# An antibody Fv against a helix-turn-helix transcriptional regulator

The starting design is an antibody Fv whose heavy and light chains sit over a short loop and its flanking helices in the target, a helix-turn-helix transcriptional regulator from Pseudomonadota. None of these binders has been made or assayed, so all structures and outcomes are computed predictions.

Target sequence: MATTLSVRLRRLRKSSSLTMEGLAQAAGISKSYVWELENREVPHLSAKVLVDLAKALGVTIQDLLGEPPPVKASPEDLRFFRKYVGMDRADKDRLRKMVDLFDQPAAKHVARAR

Starting design: VH: DVQLQESGPGLVKPSQSLSLTCSVTGYSITSESYWNWIRQFPGNKLEWMGYIDYDGDITYNPSLKNRVSITRDTSKNQFFLKLNSVTAEDTARYYCTRGANGISYWGQGTLVTVSA VL: DIVMTQSQKFMSTSVGDRVSITCKASQNVNNFLAWYQQKPGQSPKLLIYSASNRFTGVPDRFTGSGSGTDFTLTINNMKSEDLADYFCQQHTNGTLTFGAGTKLELK

Computed backbone of the complex, before any changes:
């Protein structure tokens, strides 16, 4: 079955009338990786790819992720997600910028399926 | 070469339904793209009415969703517009189109006049 | 509802001129913006997609720019065949809306 991310990604892509190739080009990843994201579980999705996808789709990372993943979220991660969801827009924007600062590794990850 | 051709009655009476067919050649409507109905009123205003995509998923213009339906027949490579309860304000040139991230292919358009 | 505003309904121009046509969105549409050319008796034709990318076969004298809410179509070295109506169109958030159009006329 499709994951929550895969369903949201496909829906958001179609809401802007983008093809998989169009989204791939805008996000700087391969078309095959977009297909994997929409049709498979991708266990090691980097924050950079999430940021690039959100930017390419013209949405926030929260819009792309929705609720926390249904499995394997730690209690701390769930508390963080619940607190984040409850923030107003200004606070959410500030936190997203802070997360972007932490996602600074020099290595650019071109998305790969395992 | 992709071609789109609109067909249907050019004259419709008020309160009736407008029904149009788009016949597509040179490209399968199940291949990745978006298949729209767009109308152009006297005075040149363009209004998007909705699309059906390659998977068969449909999106309507919210201002029309109570009156419009879009369907397809993949075996004939055709998609259809039905607009209910028409008035004279629905008089327009109706286009069927293909496009993703920009509408790259337009039919010639068919004039539909709503008059008693 | 995203309203696309083309504030100039008519523009007078001459062959050889540089012409700029503007389009403003009522809210952020990112780069999900296209420009179309329509000549009398013809269907609209796609010129620019993604705000700045020329469609296949479109002369390089046509340039799209802008993002977010403010967009411009520029025609460098205007030619008589460029006399037409020009429409902007956004395609974000599940809807497509068009500007009212700008008509280029000879001076």
């Amino acid at each position: 079955m499709a994951t929550t991310l895969s369903v949201r990604l496909r829906r958001l892509r179609k809401s802007s009338s983008l093809t998989m190739e169009g989204l791939a080009q805008a996000a700087g990843i391969s078309k095959s990786y977009v297909w994997e994201l929409e049709n498979r579980e991708v266990p090691h999705l980097s924050a950079k790819v999430l940021v690039d996808l959100a930017k390419a789709l013209g949405v926030t990372i929260q819009d792309l992720l929705g609720e926390p993943p249904p499995v394997k979220a730690s209690p701390e991660d769930l508390r963080f997600f619940r607190k984040y969801v409850g923030m107003d827009r200004a606070d959410k924007d500030r936190l997203r910028k802070m997360v972007d600062l932490f996602d600074q590794p020099a290595a650019k990850h071109v998305a790969r399926a395992r | 070469d992709v071609q789109l051709q609109e067909s249907g009655p050019g004259l419709v009476k008020p309160s009736q339904s407008l029904s149009l067919t788009c016949s597509v050649t040179g490209y399968s409507i199940t291949s990745e793209s978006y298949w729209n109905w767009i109308r152009q009123f006297p005075g040149n205003k363009l209004e998007w009415m909705g699309y059906i995509d390659y998977d068969g998923d449909i999106t309507y213009n919210p201002s029309l969703k109570n009156r419009v339906s879009i369907t397809r027949d993949t075996s004939k490579n055709q998609f259809f517009l039905k607009l209910n309860s028409v008035t004279a304000e629905d008089t327009a040139r109706y286009y069927c189109t293909r496009g993703a991230n920009g509408i790259s292919y337009w039919g010639q358009g068919t004039l539909v006049t709503v008059s008693a | 509802d995203i309203v696309m505003t083309q504030s100039q309904k008519f523009m007078s121009t001459s062959v050889g001129d540089r012409v700029s046509i503007t389009c403003k969105a009522s809210q952020n549409v990112n780069n999900f913006l296209a420009w179309y050319q329509q000549k009398p008796g013809q269907s609209p034709k796609l010129l620019i997609y993604s705000a700045s990318n020329r469609f296949t076969g479109v002369p390089d004298r046509f340039t799209g720019s802008g993002s977010g809410t403010d967009f411009t179509l520029t025609i460098n070295n205007m030619k008589s065949e460029d006399l037409a109506d020009y429409f902007c169109q956004q395609h974000t958030n599940g809807t497509l809306t068009f500007g009212a159009g700008t008509k280029l006329e000879l001076k």

Numbering runs sequentially along each chain. Heavy E32, D53, D55 and D57 form salt bridges with a basic patch made of target R10, R13 and K14. Heavy Y34 and N101 meet the target loop around S17 and L18, while the light chain reaches target S15, S16, L18, L57 and G58. Each candidate is built from, and compared with, the working design, meaning the best one so far.

## Heavy E32K

Q: Heavy E32 forms a salt bridge with target R13, rests against T19 and hydrogen-bonds to the M20 backbone. What does lysine do here?

A: The mutation is predicted to weaken binding greatly and is discarded. The candidate cannot be placed reliably on the target. Reversing the charge probably turns attraction to target R13 into repulsion.

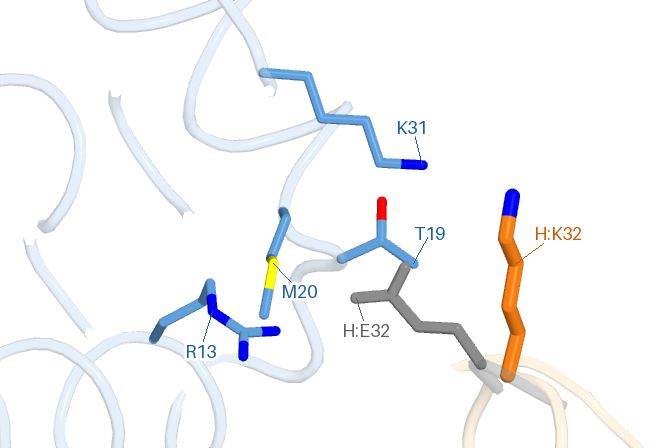
Heavy E32K, with the old side chain in gray, the new one in orange and target R13, T19, M20 and K31 in blue. Here and below, any dashes link polar atoms that lie close in one sampled model; some don't hold up in repeat predictions, and the text doesn't count them.

## Heavy A100L

Q: Heavy A100, in CDR-H3, only grazes target S17 and T19. How does the larger leucine fare?

A: The modelled interaction gets much weaker, so alanine stays. No dependable arrangement of the complex emerges, perhaps because there is too little room beside the target loop for a branched side chain.

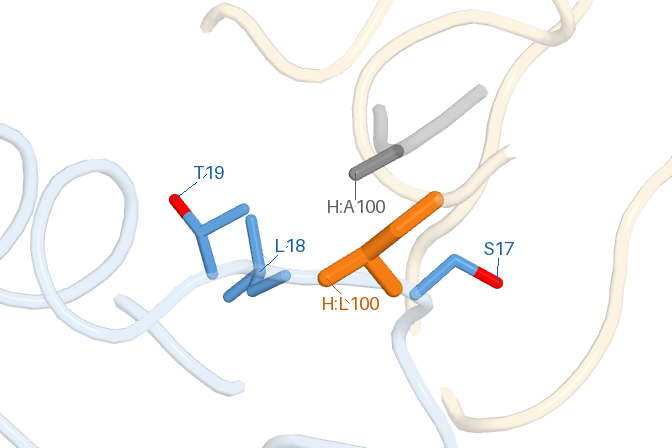
Heavy A100L beside target S17, L18 and T19.

## Heavy Y34E

Q: Heavy Y34 lies against target K14 and S17 and hydrogen-bonds to the L18 backbone. What follows from substituting glutamate?

A: Glutamate is predicted to destabilize the complex severely and is not kept. Its contacts are uncertain, but a flexible, charged side chain is probably a poor substitute for the broad packing surface of a ring.

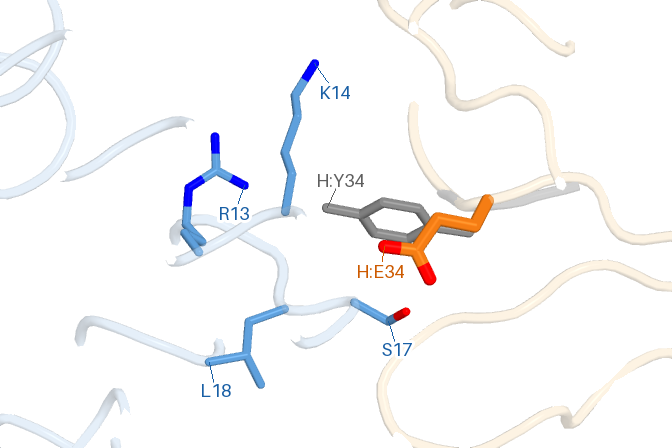
Heavy Y34E with target R13, K14, S17 and L18.

## Light H91Y

Q: Light H91, in CDR-L3, hydrogen-bonds to the backbone of target S16. What happens with tyrosine?

A: This candidate is predicted to bind far more weakly, and histidine remains. With no trustworthy structure to inspect, one plausible reason is that the longer tyrosine overshoots the hydrogen bond and crowds the target backbone.

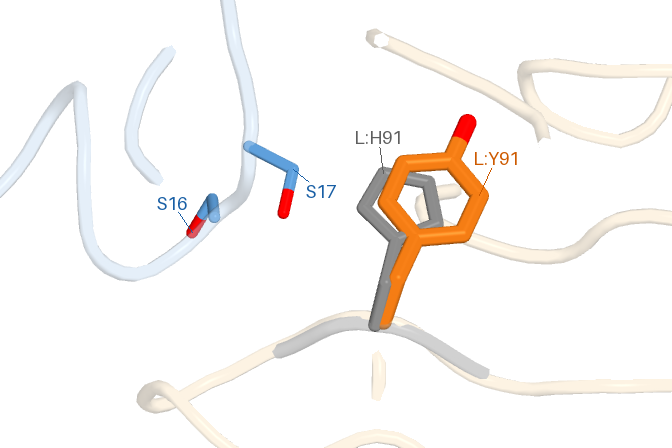
Light H91Y near target S16 and S17.

## Heavy Y34W

Q: Heavy Y34 still touches target K14 and S17 and bonds to the L18 backbone. How does tryptophan compare?

A: Tryptophan is predicted to strengthen binding and enters the working design. It hydrogen-bonds to the target K14 backbone and covers K14, S17, L18 and T19. Nearby, heavy N101 gives up contact with target L18 to settle against T19, bonding to both its backbone and its side chain. The larger ring, with its NH donor, probably fits this stretch more fully.

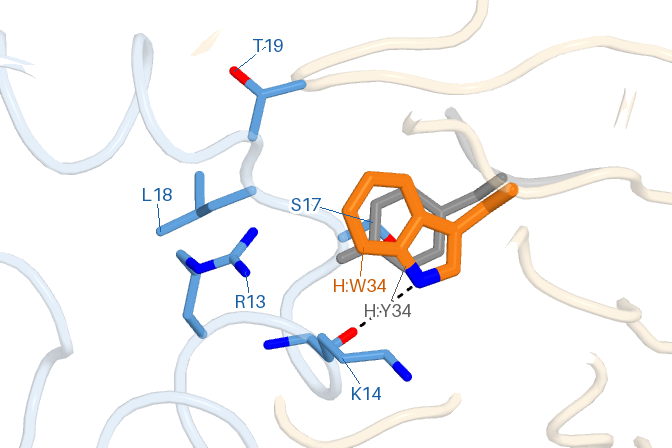
Heavy Y34W among target R13, K14, S17, L18 and T19.

## Light N93D

Q: Light N93 brushes target S15 and S16. What is the effect of aspartate, similar in shape but charged?

A: Predicted binding is about the same, so asparagine stays. Aspartate makes only glancing contact with target S15, suggesting that neither side chain contributes much.

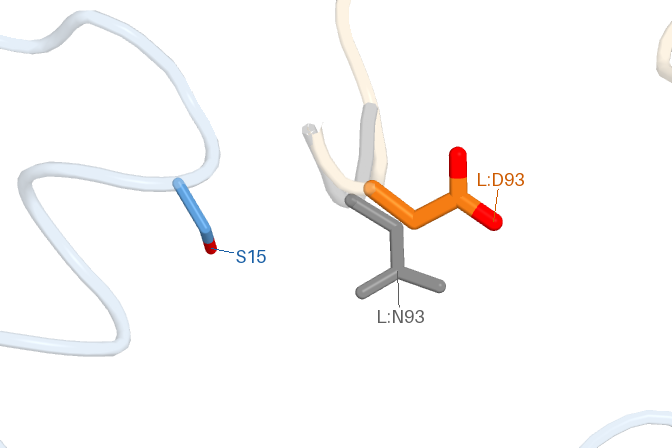
Light N93D next to target S15.

## Heavy N101D and light F32L

Q: Heavy N101 shares a backbone-to-backbone hydrogen bond with target S17, and both touches and hydrogen-bonds to T19. Light F32 rests on target S16, L18 and L57. What if they become aspartate and leucine, respectively?

A: Together the mutations are predicted to stabilize the complex, and both are carried forward. Heavy D101 keeps those hydrogen bonds and adds contact with target L18, while light L32 retains packing only against L18. Aspartate may accept hydrogen bonds from target T19 more strongly, but this candidate alone cannot separate the two mutations.

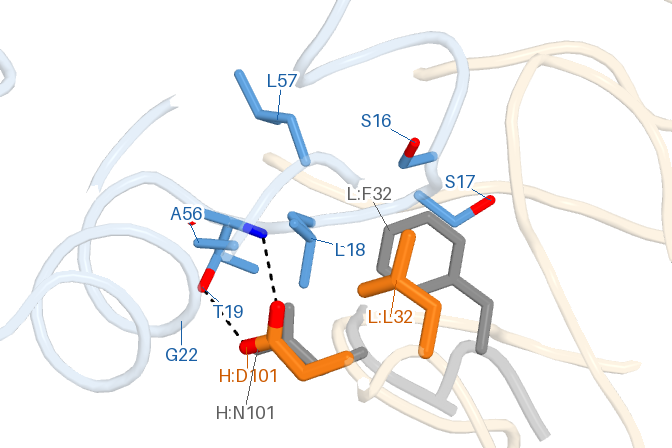
Heavy N101D and light F32L with target residues including S16, S17, L18, T19 and L57.

## Heavy E32F

Q: Heavy E32 pairs with target R13, touches T19 and bonds to the M20 backbone. How does an uncharged aromatic ring do in its place?

A: Phenylalanine is predicted to diminish binding sharply and is dropped. No convincing placement is found. Since lysine also fares badly, the likely common cause is loss of the carboxylate, which supplies both the salt bridge and the hydrogen bond.

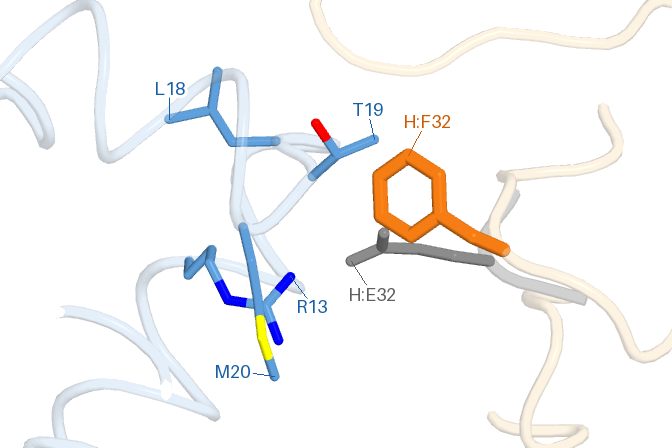
Heavy E32F alongside target R13, L18, T19 and M20.

## Heavy W34S and light N93G

Q: Heavy W34 bonds to the target K14 backbone and covers K14, S17, L18 and T19. Light N93 now makes a backbone hydrogen bond to target S16. What do serine and glycine, respectively, do here?

A: The pair is predicted to weaken binding drastically, and neither mutation is kept. The new contacts cannot be assigned. Losing the large tryptophan surface is the likelier cause, though glycine could also loosen CDR-L3, and their effects are not isolated.

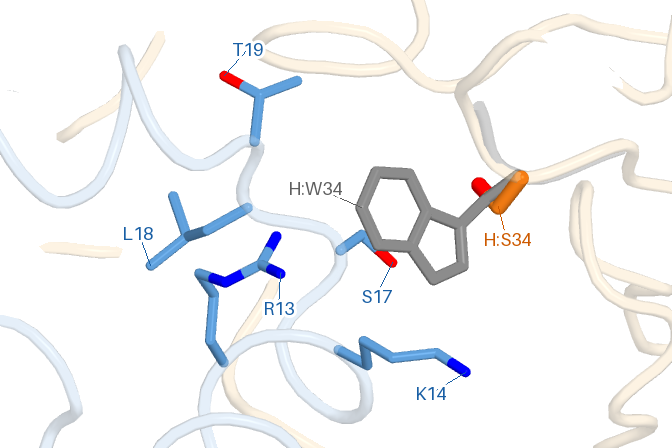
Heavy W34S with target R13, K14, S17, L18 and T19.

## Heavy D101Y

Q: Heavy D101 hydrogen-bonds to target S17 and T19 and sits against L18 and T19. What comes of tyrosine?

A: The modelled interaction becomes far weaker, so aspartate stays. The complex has no reliable predicted geometry. Asparagine and aspartate both fit here, which suggests a site suited to a short polar group and too tight for a ring.

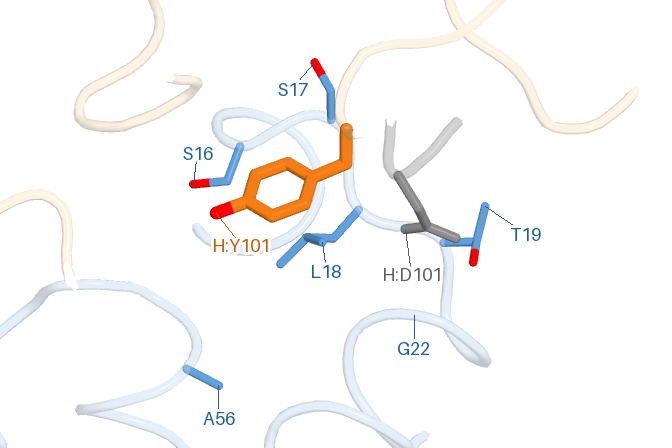
Heavy D101Y with target residues including S16, S17, L18 and T19.

## Heavy G99L

Q: Heavy G99, in CDR-H3, has no consistent contact with the target. What does adding a leucine side chain do?

A: The candidate is predicted to bind more tightly and becomes the working design. Heavy L99 reaches target S17, and light N30 gains a hydrogen bond to the target A56 backbone, although heavy D101 and light L32 stop packing against target L18. Leucine may fill unused space or steady a loop that glycine leaves flexible.

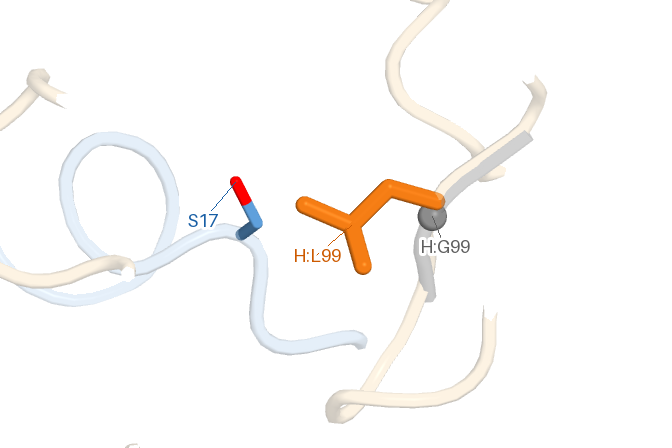
Heavy G99L beside target S17.

## Light L32F

Q: Light L32 now only skims target S16 and L18. What happens when phenylalanine returns?

A: The modelled interaction hardly changes, and leucine is retained. The ring regains packing against target S16, L18 and L57, but light N30 loses its bond to the target A56 backbone, so the effects may cancel. This hints that heavy N101D drives the earlier paired gain, although the surroundings have since changed.

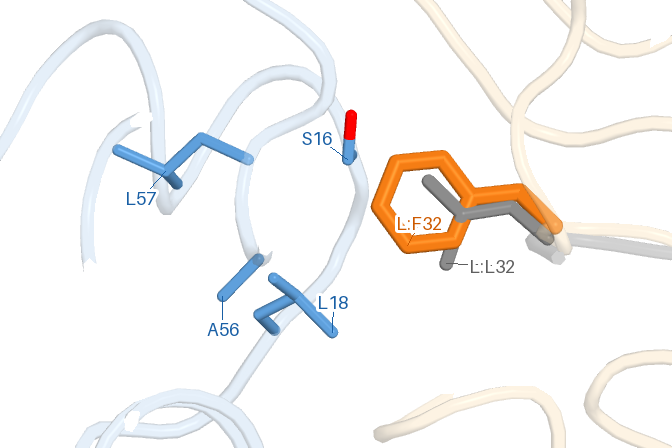
Light L32F with target S16, L18, A56 and L57.

## Heavy W34F

Q: Heavy W34 spans target K14, S17, L18 and T19 and bonds to the K14 backbone. How does phenylalanine compare?

A: It is predicted to diminish binding, so tryptophan stays. Phenylalanine still lies against target K14, S17 and L18, but loses the T19 contact and the hydrogen bond. Heavy Y51 picks up a bond to the target K14 backbone, apparently without making up for the smaller ring and missing donor.

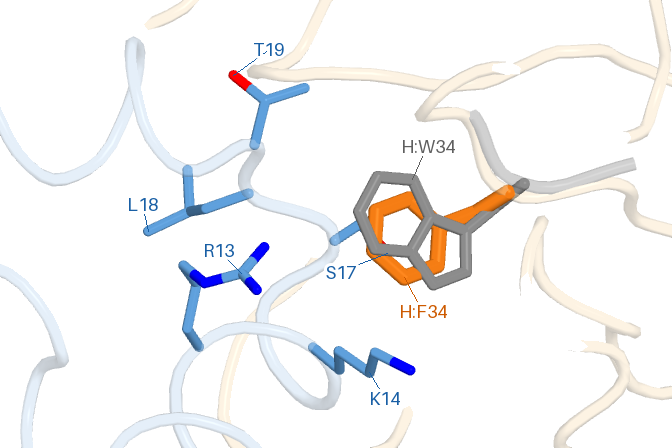
Heavy W34F among target R13, K14, S17, L18 and T19.

## Heavy S31G

Q: Heavy S31, in CDR-H1, makes no lasting target contact. What does glycine do?

A: Binding is predicted to be essentially unchanged, and serine remains. Glycine makes no regular contact either, so there is probably little to gain or lose by this swap.

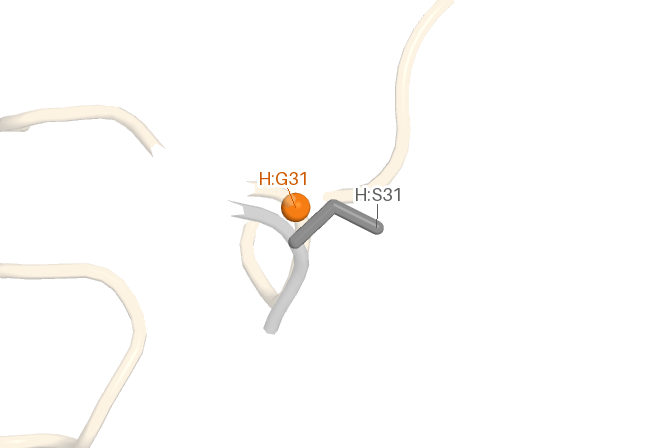
Heavy S31G, with no target residue close enough to be drawn.

## Light T92S

Q: Light T92 lightly touches target S15 and S16. What follows from trimming it to serine?

A: The predicted stability of the complex is about the same, so threonine stays. Serine keeps the same faint contacts, suggesting that the methyl group matters little.

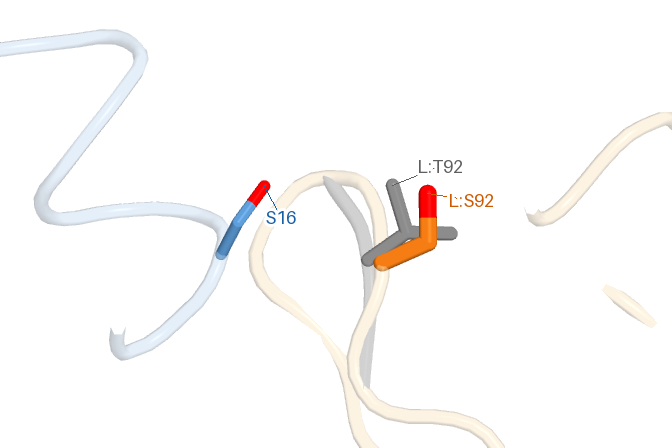
Light T92S near target S16.

## What the target wants from a binder

The best design overall carries heavy Y34W, G99L and N101D with light F32L. It is predicted to bind far more tightly than the starting design, and its interface is modelled with confidence.

Final design: VH: DVQLQESGPGLVKPSQSLSLTCSVTGYSITSESWWNWIRQFPGNKLEWMGYIDYDGDITYNPSLKNRVSITRDTSKNQFFLKLNSVTAEDTARYYCTRLADGISYWGQGTLVTVSA VL: DIVMTQSQKFMSTSVGDRVSITCKASQNVNNLLAWYQQKPGQSPKLLIYSASNRFTGVPDRFTGSGSGTDFTLTINNMKSEDLADYFCQQHTNGTLTFGAGTKLELK

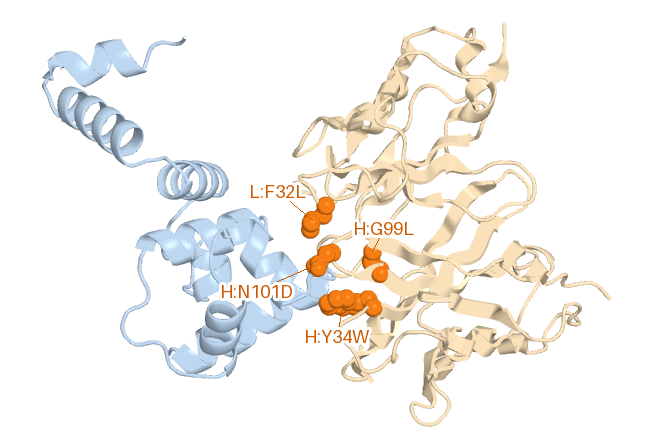
The whole final complex, with the target in pale blue, the binder in pale orange and side chains that differ from the start as orange spheres.

The predictions favor acidic side chains facing the target's basic helix, notably glutamate at heavy 32 opposite target R13. Heavy D53, D55 and D57 pair with target K14, and D55 also with R10, though no candidate varies them.

Around the target loop from S17 to T19, they favor a large aromatic hydrogen-bond donor at heavy 34, with tryptophan the best of those tried, plus leucine at heavy 99 and a short hydrogen-bond acceptor at heavy 101. Light N30, H91 and G94 add hydrogen bonds to the target backbone. Light 32 accepts leucine or phenylalanine, and modest single swaps at heavy 31, light 92 and light 93 make little predicted difference.

The predictions argue against a positive or aromatic residue at heavy 32, against giving up the ring or its donor at heavy 34, and against extra bulk at heavy 100, heavy 101 or light 91.